# Fitting a Minibinder to MraZ

One phenylalanine near the end of MraZ, a transcriptional regulator from Herpetosiphon, draws side chains from three helices of an 86-residue minibinder. Around it spreads a site of hydrophobic patches and scattered charges.

Target sequence: MFLGEYEHTVDEKGRLAIPAKFRAGLAEGLVLTRGFDQNLLLYPMPVWRELAARINALPITQPSARNLRRLMFAGASDLGLDKQGRIVLPPNLRQYATITNQAVVTGMDSFIEIWSAERWQTVLDSFADEAPALAEHVSAFGI

Starting binder: GDDEPPEVFLEVVDILLELGLPRAVPELYGELKSEFPPSSRARVKEAVLRRLAEHYARRARRTGSPFSRRAAELYSEALERVRASQ

The two are predicted to dock like this:
């Protein structure tokens, strides 16, 4: 169970300390992948394995199942904590999330989000940046 | 294929929501909605809208996010319109 938000520095090598309260939940390893909001998603390895098993049970002849497999596989990095409780952010993921020297690590109960500090503040403060996308998504239902 | 089984698609939706990727759902639905059997299309639309409304309602309670609260309202309104037209 991951709760709360924590701002931590990212060093020049891309190392980010995971909050101490979150480390026990990541003892078996973790998977880091792209989020949909130019953020990163971090899953405990057991959670990832369970979702992967469900995805692998879907028929690959179905377009939605293939799209989900590509999403899960293509963006994912299998990582572990170092002795100081840090992870090394892969450069491609760091660039995708526009993370430079500050990141927010926020718990989402069963998984973790990682944001640039600047984008996290913008998301908290601004509904307007996301309102057009929301309207467009609702319109997909013809309503 | 031409025919996306509704059950497979709905499991994909559930997995995307558990992954924390709710914004992928309307995009994927929009791409595939004409691929469902005609007899299933209303049921799939309702099922997806309900999942999105519930997801954003939980996120709004957890985070207090104004975006999630508004998304929950819009998807709930859309769900009610679909139900009223059936």
């Amino acid at each position: 169970m991951f709760l709360g938000e924590y701002e931590h520095t990212v060093d020049e090598k891309g190392r980010l300390a995971i909050p101490a309260k979150f480390r026990a939940g990541l003892a078996e390893g973790l998977v880091l992948t792209r989020g949909f909001d130019q953020n990163l998603l971090l899953y405990p390895m057991p959670v990832w394995r369970e979702l992967a098993a469900r995805i692998n049970a879907l028929p690959i002849t179905q377009p939605s199942a293939r799209n989900l497999r590509r999403l899960m596989f293509a963006g994912a990095s299998d990582l572990g904590l170092d002795k100081q409780g840090r992870i090394v952010l892969p450069p491609n993921l760091r660039q995708y999330a526009t993370i430079t020297n500050q990141a927010v690590v926020t718990g989402m109960d069963s998984f973790i989000e990682i944001w640039s500090a600047e984008r996290w503040q913008t998301v908290l403060d601004s509904f307007a940046d996301e309102a057009p996308a929301l309207a467009e998504h609702v319109s997909a239902f013809g309503i | 294929g031409d025919d996306e089984p509704p059950e497979v698609f709905l499991e994909v939706v559930d997995i995307l929501l558990e992954l924390g990727l709710p914004r992928a759902v309307p995009e994927l639905y929009g791409e595939l909605k004409s691929e469902f059997p005609p007899s299933s299309r209303a049921r799939v639309k309702e099922a997806v809208l309900r999942r999105l409304a519930e997801h954003y309602a939980r996120r709004a309670r957890r985070t207090g996010s104004p975006f999630s609260r508004r998304a929950a309202e819009l998807y709930s309104e859309a769900l009610e319109r679909v139900r009223a037209s059936q």

None of these binders has been made or assayed; structures and outcomes alike are computed. Each mutant is compared with the template, the best design so far, and its substitutions are kept only if it ranks higher. Substituted residues are the binder's, and the partners they touch are the target's.

## Mutant 1

Problem: Glu11 salt-bridges Arg54, Leu21 touches Leu41 and Leu71, and Arg62 meets Asp109. What do Glu11→Gln, Leu21→Glu and Arg62→Gln do?

Solution: Predicted binding is reduced. Glu21 hydrogen-bonds to Phe36's backbone, but placing charge among hydrophobic residues and losing the salt bridge probably cost more.

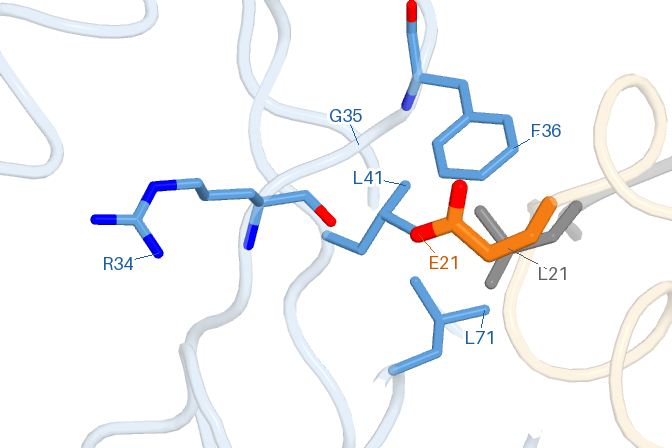
Leu21→Glu is shown, old side chain gray and new orange, with target Phe36, Leu41 and Leu71 in blue. Dashes in these pictures mark polar contacts in a single prediction; the text goes by what most predictions agree on, which may be fewer bonds.

## Mutant 2

Problem: Leu19 rests against Tyr43 and Leu51, and Arg81 against Ile143. How do Leu19→Met and Arg81→Tyr fare?

Solution: The mutant ranks higher and becomes the template. Met19 additionally reaches Met72, while Tyr81 stays on Ile143. Flexible methionine may fill its pocket better, though either substitution could be responsible.

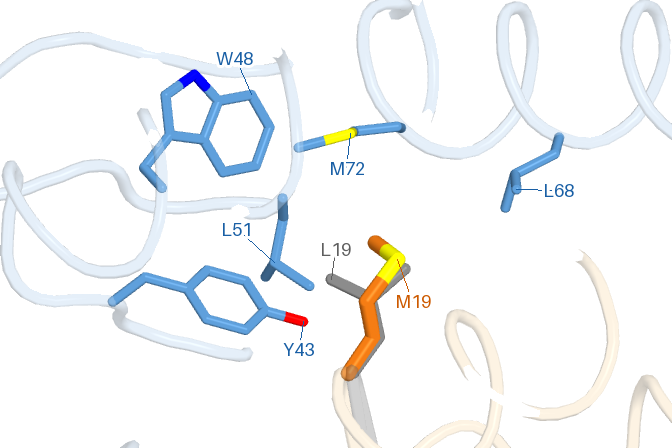
Leu19→Met appears with target Tyr43, Leu51 and Met72.

## Mutant 3

Problem: Glu18 pairs with Arg54, Val48 touches Phe141, and Ala71 touches Leu134. What about Glu18→Trp, Val48→Trp and Ala71→Tyr?

Solution: They come out behind in the prediction. All three rings find partners, but Trp18 trades the salt bridge for Leu51, and binder Met19 stops packing against Tyr43. Crowding is plausible.

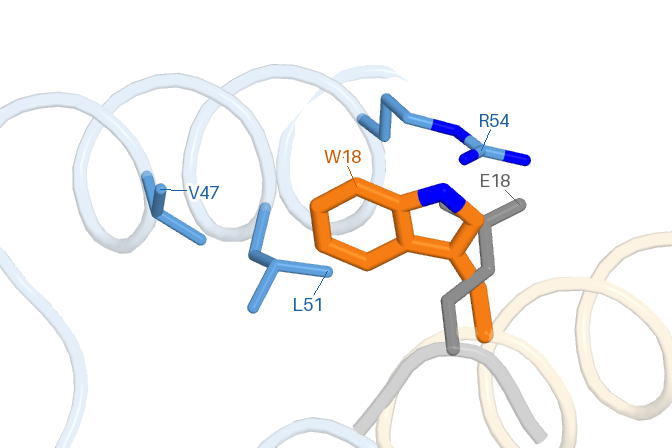
Glu18→Trp is drawn with target Leu51 and Arg54.

## Mutant 4

Problem: Pro5 meets Gln62, Gly20 grazes Phe111, and Arg23 salt-bridges Asp37 and Glu130. What follows from Pro5→Thr, Gly20→Val and Arg23→Leu?

Solution: Predicted binding is sharply reduced. Both bridges vanish, Val20 presses on Phe111, and binder Met19 loses its backbone hydrogen bond to Tyr43. Replacing glycine may distort the loop.

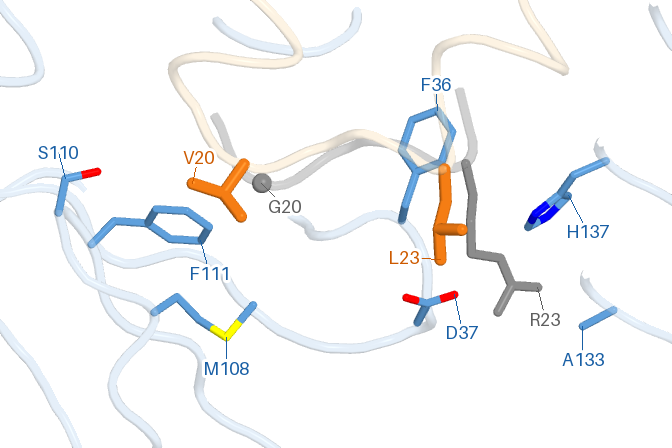
Arg23→Leu and Gly20→Val appear with target Asp37, Phe111 and His137.

## Mutant 5

Problem: Lys45 hydrogen-bonds to Phe141's backbone, Arg62 pairs with Asp109, and Ala78 brushes Ile143. Do Lys45→Asn, Arg62→Ser and Ala78→Gln matter?

Solution: Predicted binding is essentially unchanged. Asn45 keeps the hydrogen bond and Gln78 adds another to Phe141, perhaps offsetting the lost Asp109 pairing.

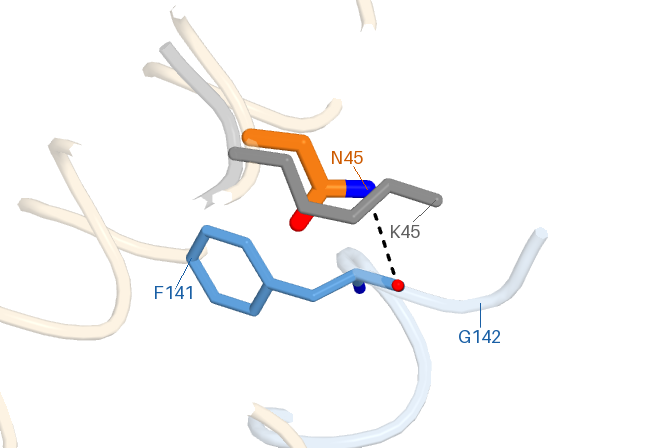
Lys45→Asn is shown beside target Phe141.

## Mutant 6

Problem: Met19 touches Tyr43, Leu51 and Met72, while Tyr29 and Lys45 flank Phe141. Where do Met19→Leu, Tyr29→Asp and Lys45→Glu lead?

Solution: The mutant ranks far lower. Leu19 keeps its partners, but Asp29 leaves Phe141 for His137, and Glu45 cannot donate the hydrogen bond to Phe141's backbone. Acids probably suit this hydrophobic patch poorly.

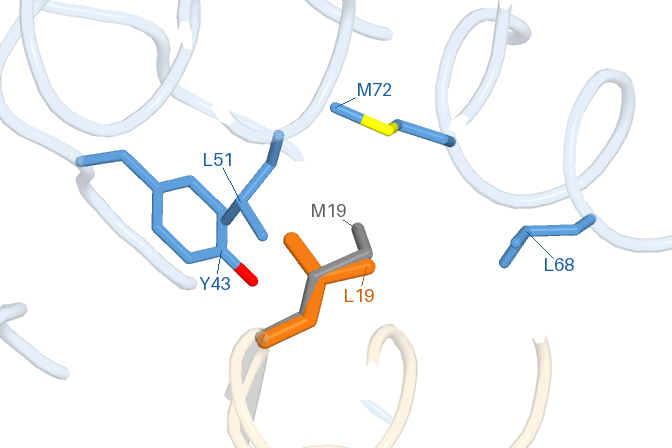
Met19→Leu appears with target Tyr43, Leu51 and Met72.

## Mutant 7

Problem: Asp2 has no lasting partner, Gly20 skims Phe111, and Tyr75 covers Val138 and Phe141. What comes of Asp2→Asn, Gly20→Glu and Tyr75→Gln?

Solution: They are expected to reduce affinity. Glu20 reaches Phe111, but Gln75 lets go of the target. Losing the aromatic ring or the loop glycine could explain it.

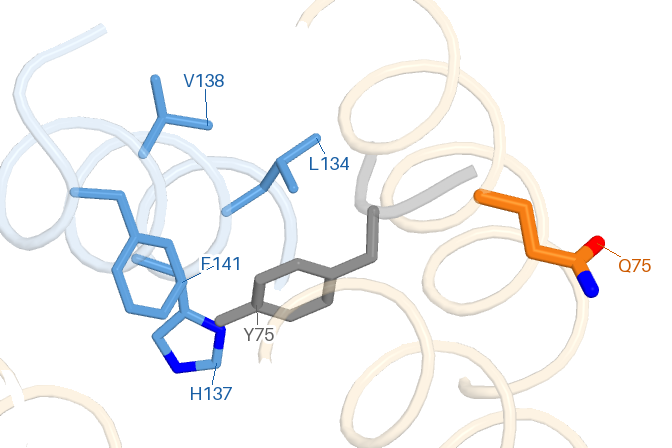
Tyr75→Gln is drawn with target Val138 and Phe141.

## Mutant 8

Problem: Glu4 hydrogen-bonds to Ser64, Asp14 grazes Arg54, and Met19 sits against Leu51 and Met72. How about Glu4→Gln, Asp14→Gln and Met19→Val?

Solution: This mutant ranks lower. All three positions keep their partners, so contacts explain little; short, branched valine may fit less snugly.

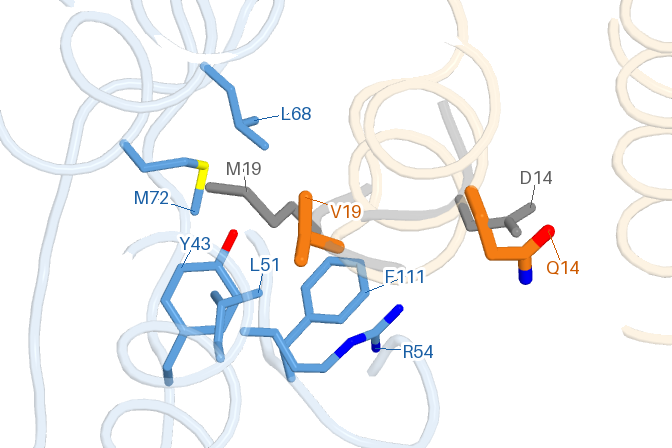
Met19→Val and Asp14→Gln appear with target Tyr43, Arg54 and Met72.

## Mutant 9

Problem: Arg23 pairs with Asp37 and Glu130, while Phe67 lies on Phe127, Glu130 and Leu134. What happens with Arg23→Gly and Phe67→Arg?

Solution: The ranking barely moves. Arg67 takes over both salt bridges, suggesting that helix 4 can supply the charge helix 2 gives up.

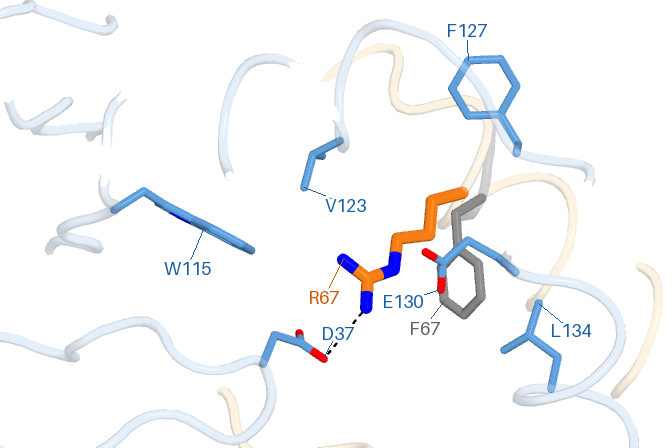
Phe67→Arg is shown with target Asp37, Phe127 and Glu130.

## Mutant 10

Problem: Ile15 touches Arg54, Ile55 and Leu68; Phe67 and Leu74 share Leu134. What do Ile15→Leu, Phe67→Arg and Leu74→Val bring?

Solution: Predicted binding stays about level. Leu15 keeps the same partners, Arg67 hydrogen-bonds to Ser126, and Val74 falls short of Val138. Gains and losses may cancel.

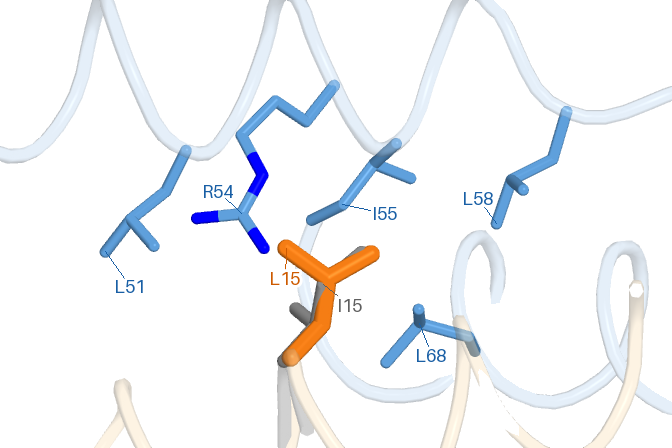
Ile15→Leu appears with target Arg54, Ile55 and Leu68.

## Mutant 11

Problem: Glu27 hydrogen-bonds to His137, Arg62 pairs with Asp109, and Ala71 meets Leu134. How do Glu27→Val, Arg62→Ile and Ala71→Leu compare?

Solution: They come out ahead in the prediction and join the template. Ile62 settles on Met108, while binder Leu71 and Tyr75 engage His137, the latter hydrogen-bonding to its backbone. Together, these contacts apparently outweigh the lost polar ones.

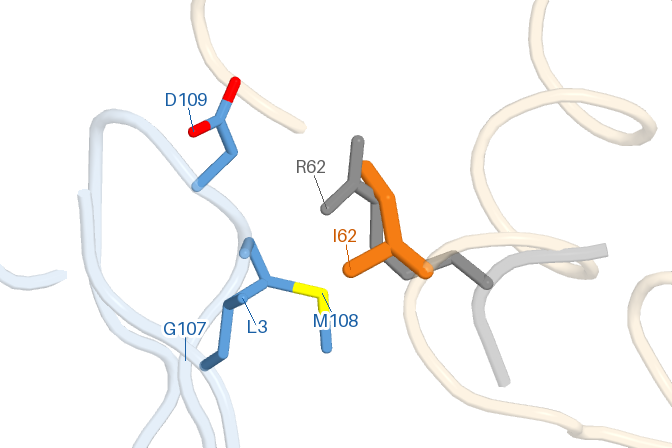
Arg62→Ile is drawn with target Met108 and Asp109.

## Mutant 12

Problem: Leu21 touches Gly35 and Leu41, Glu35 lacks a steady partner, and Tyr81 covers Ile143. What about Leu21→Met, Glu35→Asp and Tyr81→Arg?

Solution: The prediction is a near tie. Met21 spans target Phe36, Leu41 and Leu71, but Arg81 only brushes Ile143, possibly cancelling a gain.

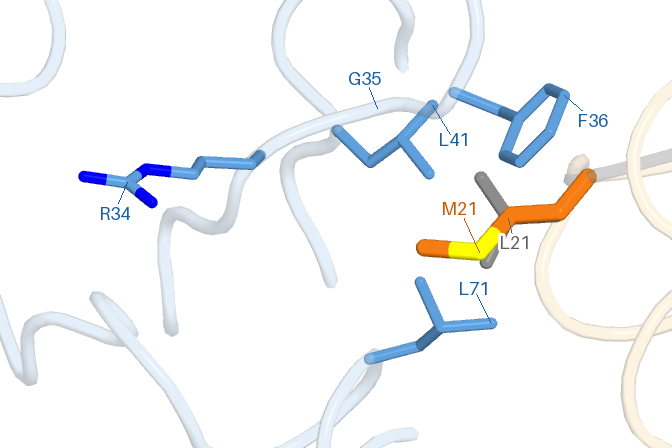
Leu21→Met appears with target Phe36, Leu41 and Leu71.

## Mutant 13

Problem: Pro6 makes no lasting contact, Ile15 meets Ile55 and Leu68, and Leu21 meets Leu41. What results from Pro6→Val, Ile15→Leu and Leu21→Met?

Solution: Predicted binding is improved, giving a new template. Met21 adds target Phe36 and Leu71, Leu15 keeps its partners, and Val6 stays clear. Wider packing may help, but Leu15 and Met21 each appeared in level mutants, so no substitution earns sole credit.

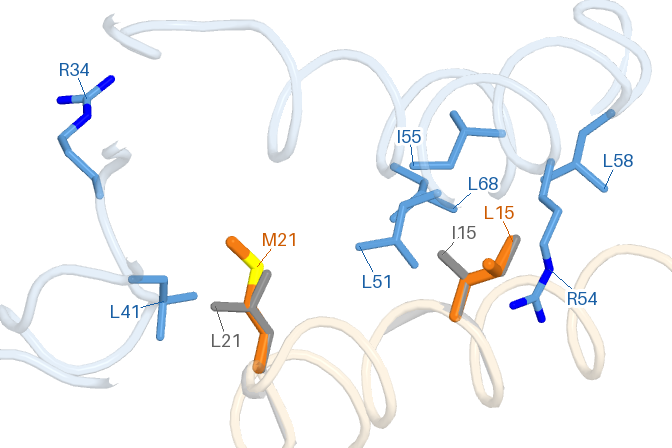
Ile15→Leu and Leu21→Met are shown with target Leu41, Ile55 and Leu68.

## Mutant 14

Problem: Arg41 sits off the interface, and Phe67 rests on Phe127. Do Arg41→Gln and Phe67→Leu shift anything?

Solution: Expected affinity is much the same. Leu67 still touches Phe127, so an aromatic ring seems unnecessary here.

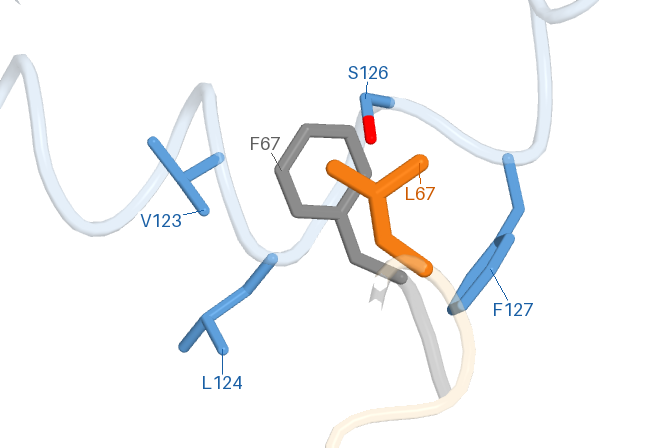
Phe67→Leu appears beside target Phe127.

## Mutant 15

Problem: Val8 touches Pro59 and Gln62, Leu32 touches Ser64, and Arg70 salt-bridges Glu130. How do Val8→Leu, Leu32→Ile and Arg70→Val perform?

Solution: The trio ranks lower. Leu8 keeps its partners, Ile32 disengages, and Val70 swaps the salt bridge for Phe127 and Leu134. The new packing probably fails to repay those losses.

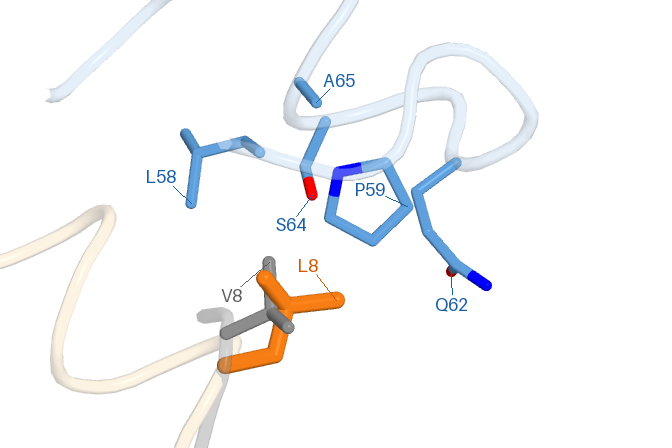
Val8→Leu is drawn with target Pro59 and Gln62.

## Mutant 16

Problem: Pro5 meets Gln62, Met19 nestles among Leu51, Ile55, Leu68 and Met72, and binder Leu71 touches His137. What do Pro5→Phe, Met19→Leu and Leu71→Ala produce?

Solution: They are expected to reduce affinity greatly. The binder shifts: Phe5 lands on Leu58, Ser64 and Leu68, while Leu19 moves to Val47, losing the Tyr43 hydrogen bond. Since the starting design accommodates Leu19 and Ala71, bulky Phe5 is the likeliest trigger.

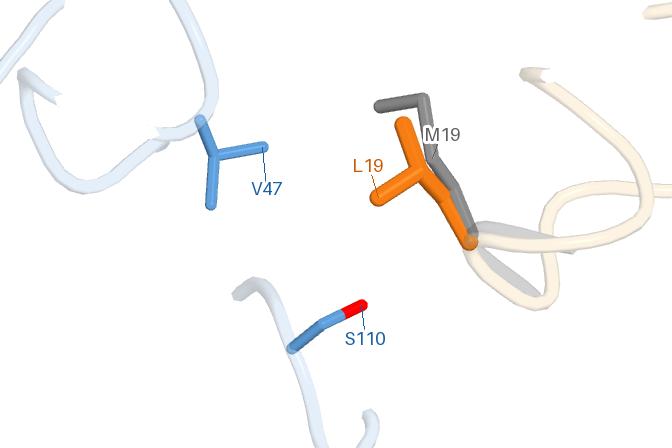
Met19→Leu appears near target Val47 and Ser110, with the old binder overlaid on the new pose.

## Mutant 17

Problem: Arg23 pairs with Asp37, Arg59 pairs with Glu113, and Tyr75 hydrogen-bonds to His137's backbone. What of Arg23→Met, Arg59→Leu and Tyr75→Phe?

Solution: Predicted binding holds roughly steady. Those polar links disappear, yet Met23 stays on Phe36, Leu59 on Met108, and Phe75 on His137 and Val138. Packing seems sufficient here.

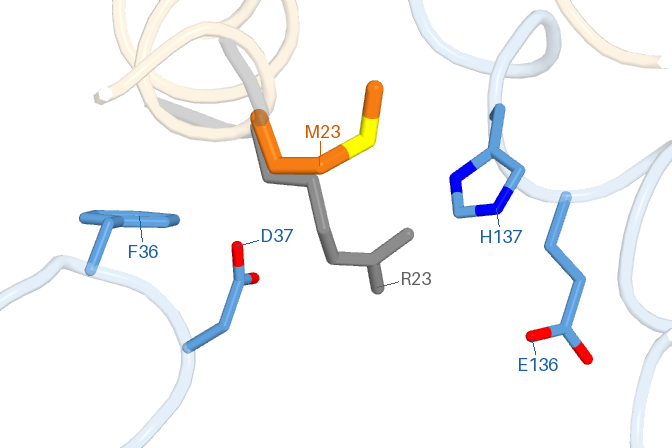
Arg23→Met is shown with target Phe36, Asp37 and His137.

## What MraZ wants from a binder

The best design is mutant 13, which ranks far higher than the start. It carries Pro6→Val, Ile15→Leu, Leu19→Met, Leu21→Met, Glu27→Val, Arg62→Ile, Ala71→Leu and Arg81→Tyr.

Final binder: GDDEPVEVFLEVVDLLLEMGMPRAVPVLYGELKSEFPPSSRARVKEAVLRRLAEHYARRARITGSPFSRRLAELYSEALEYVRASQ

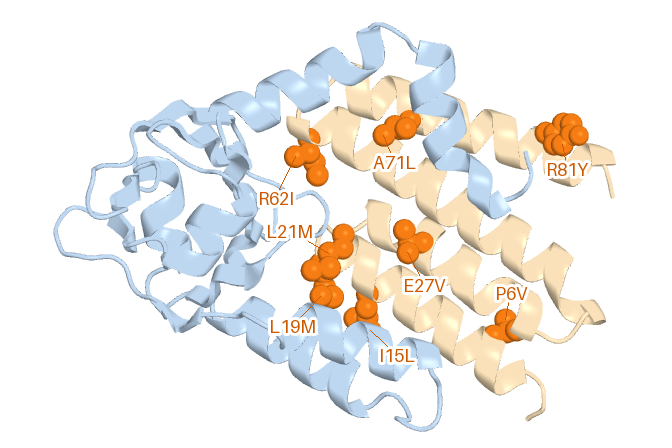
The final complex shows the target in pale blue, the binder in pale orange and the substituted side chains as orange spheres.

The predictions favor broad hydrophobic coverage, though every lesson is inferred from grouped substitutions. Binder Leu15 and Met19 suit the target's patch around Ile55 and Leu68, with Met19's backbone bonded to Tyr43. Flexible Met21 reaches Phe36 and Leu41.

Target Phe141 is enclosed by binder Tyr29, Val48, Leu49 and Leu52, with a hydrogen-bond donor at position 45. Elsewhere, the favored binder offers aliphatic side chains at 62 and 71 for Met108 and His137, and aromatic ones at 75 and 81 for Val138 and Ile143. Positions 23 and 67 tolerate variety.

The predictions argue against acids at binder positions 21, 29 and 45, replacing Gly20, shrinking Met19, and adding large rings at 5 or 18, where they may crowd the interface or move the whole binder.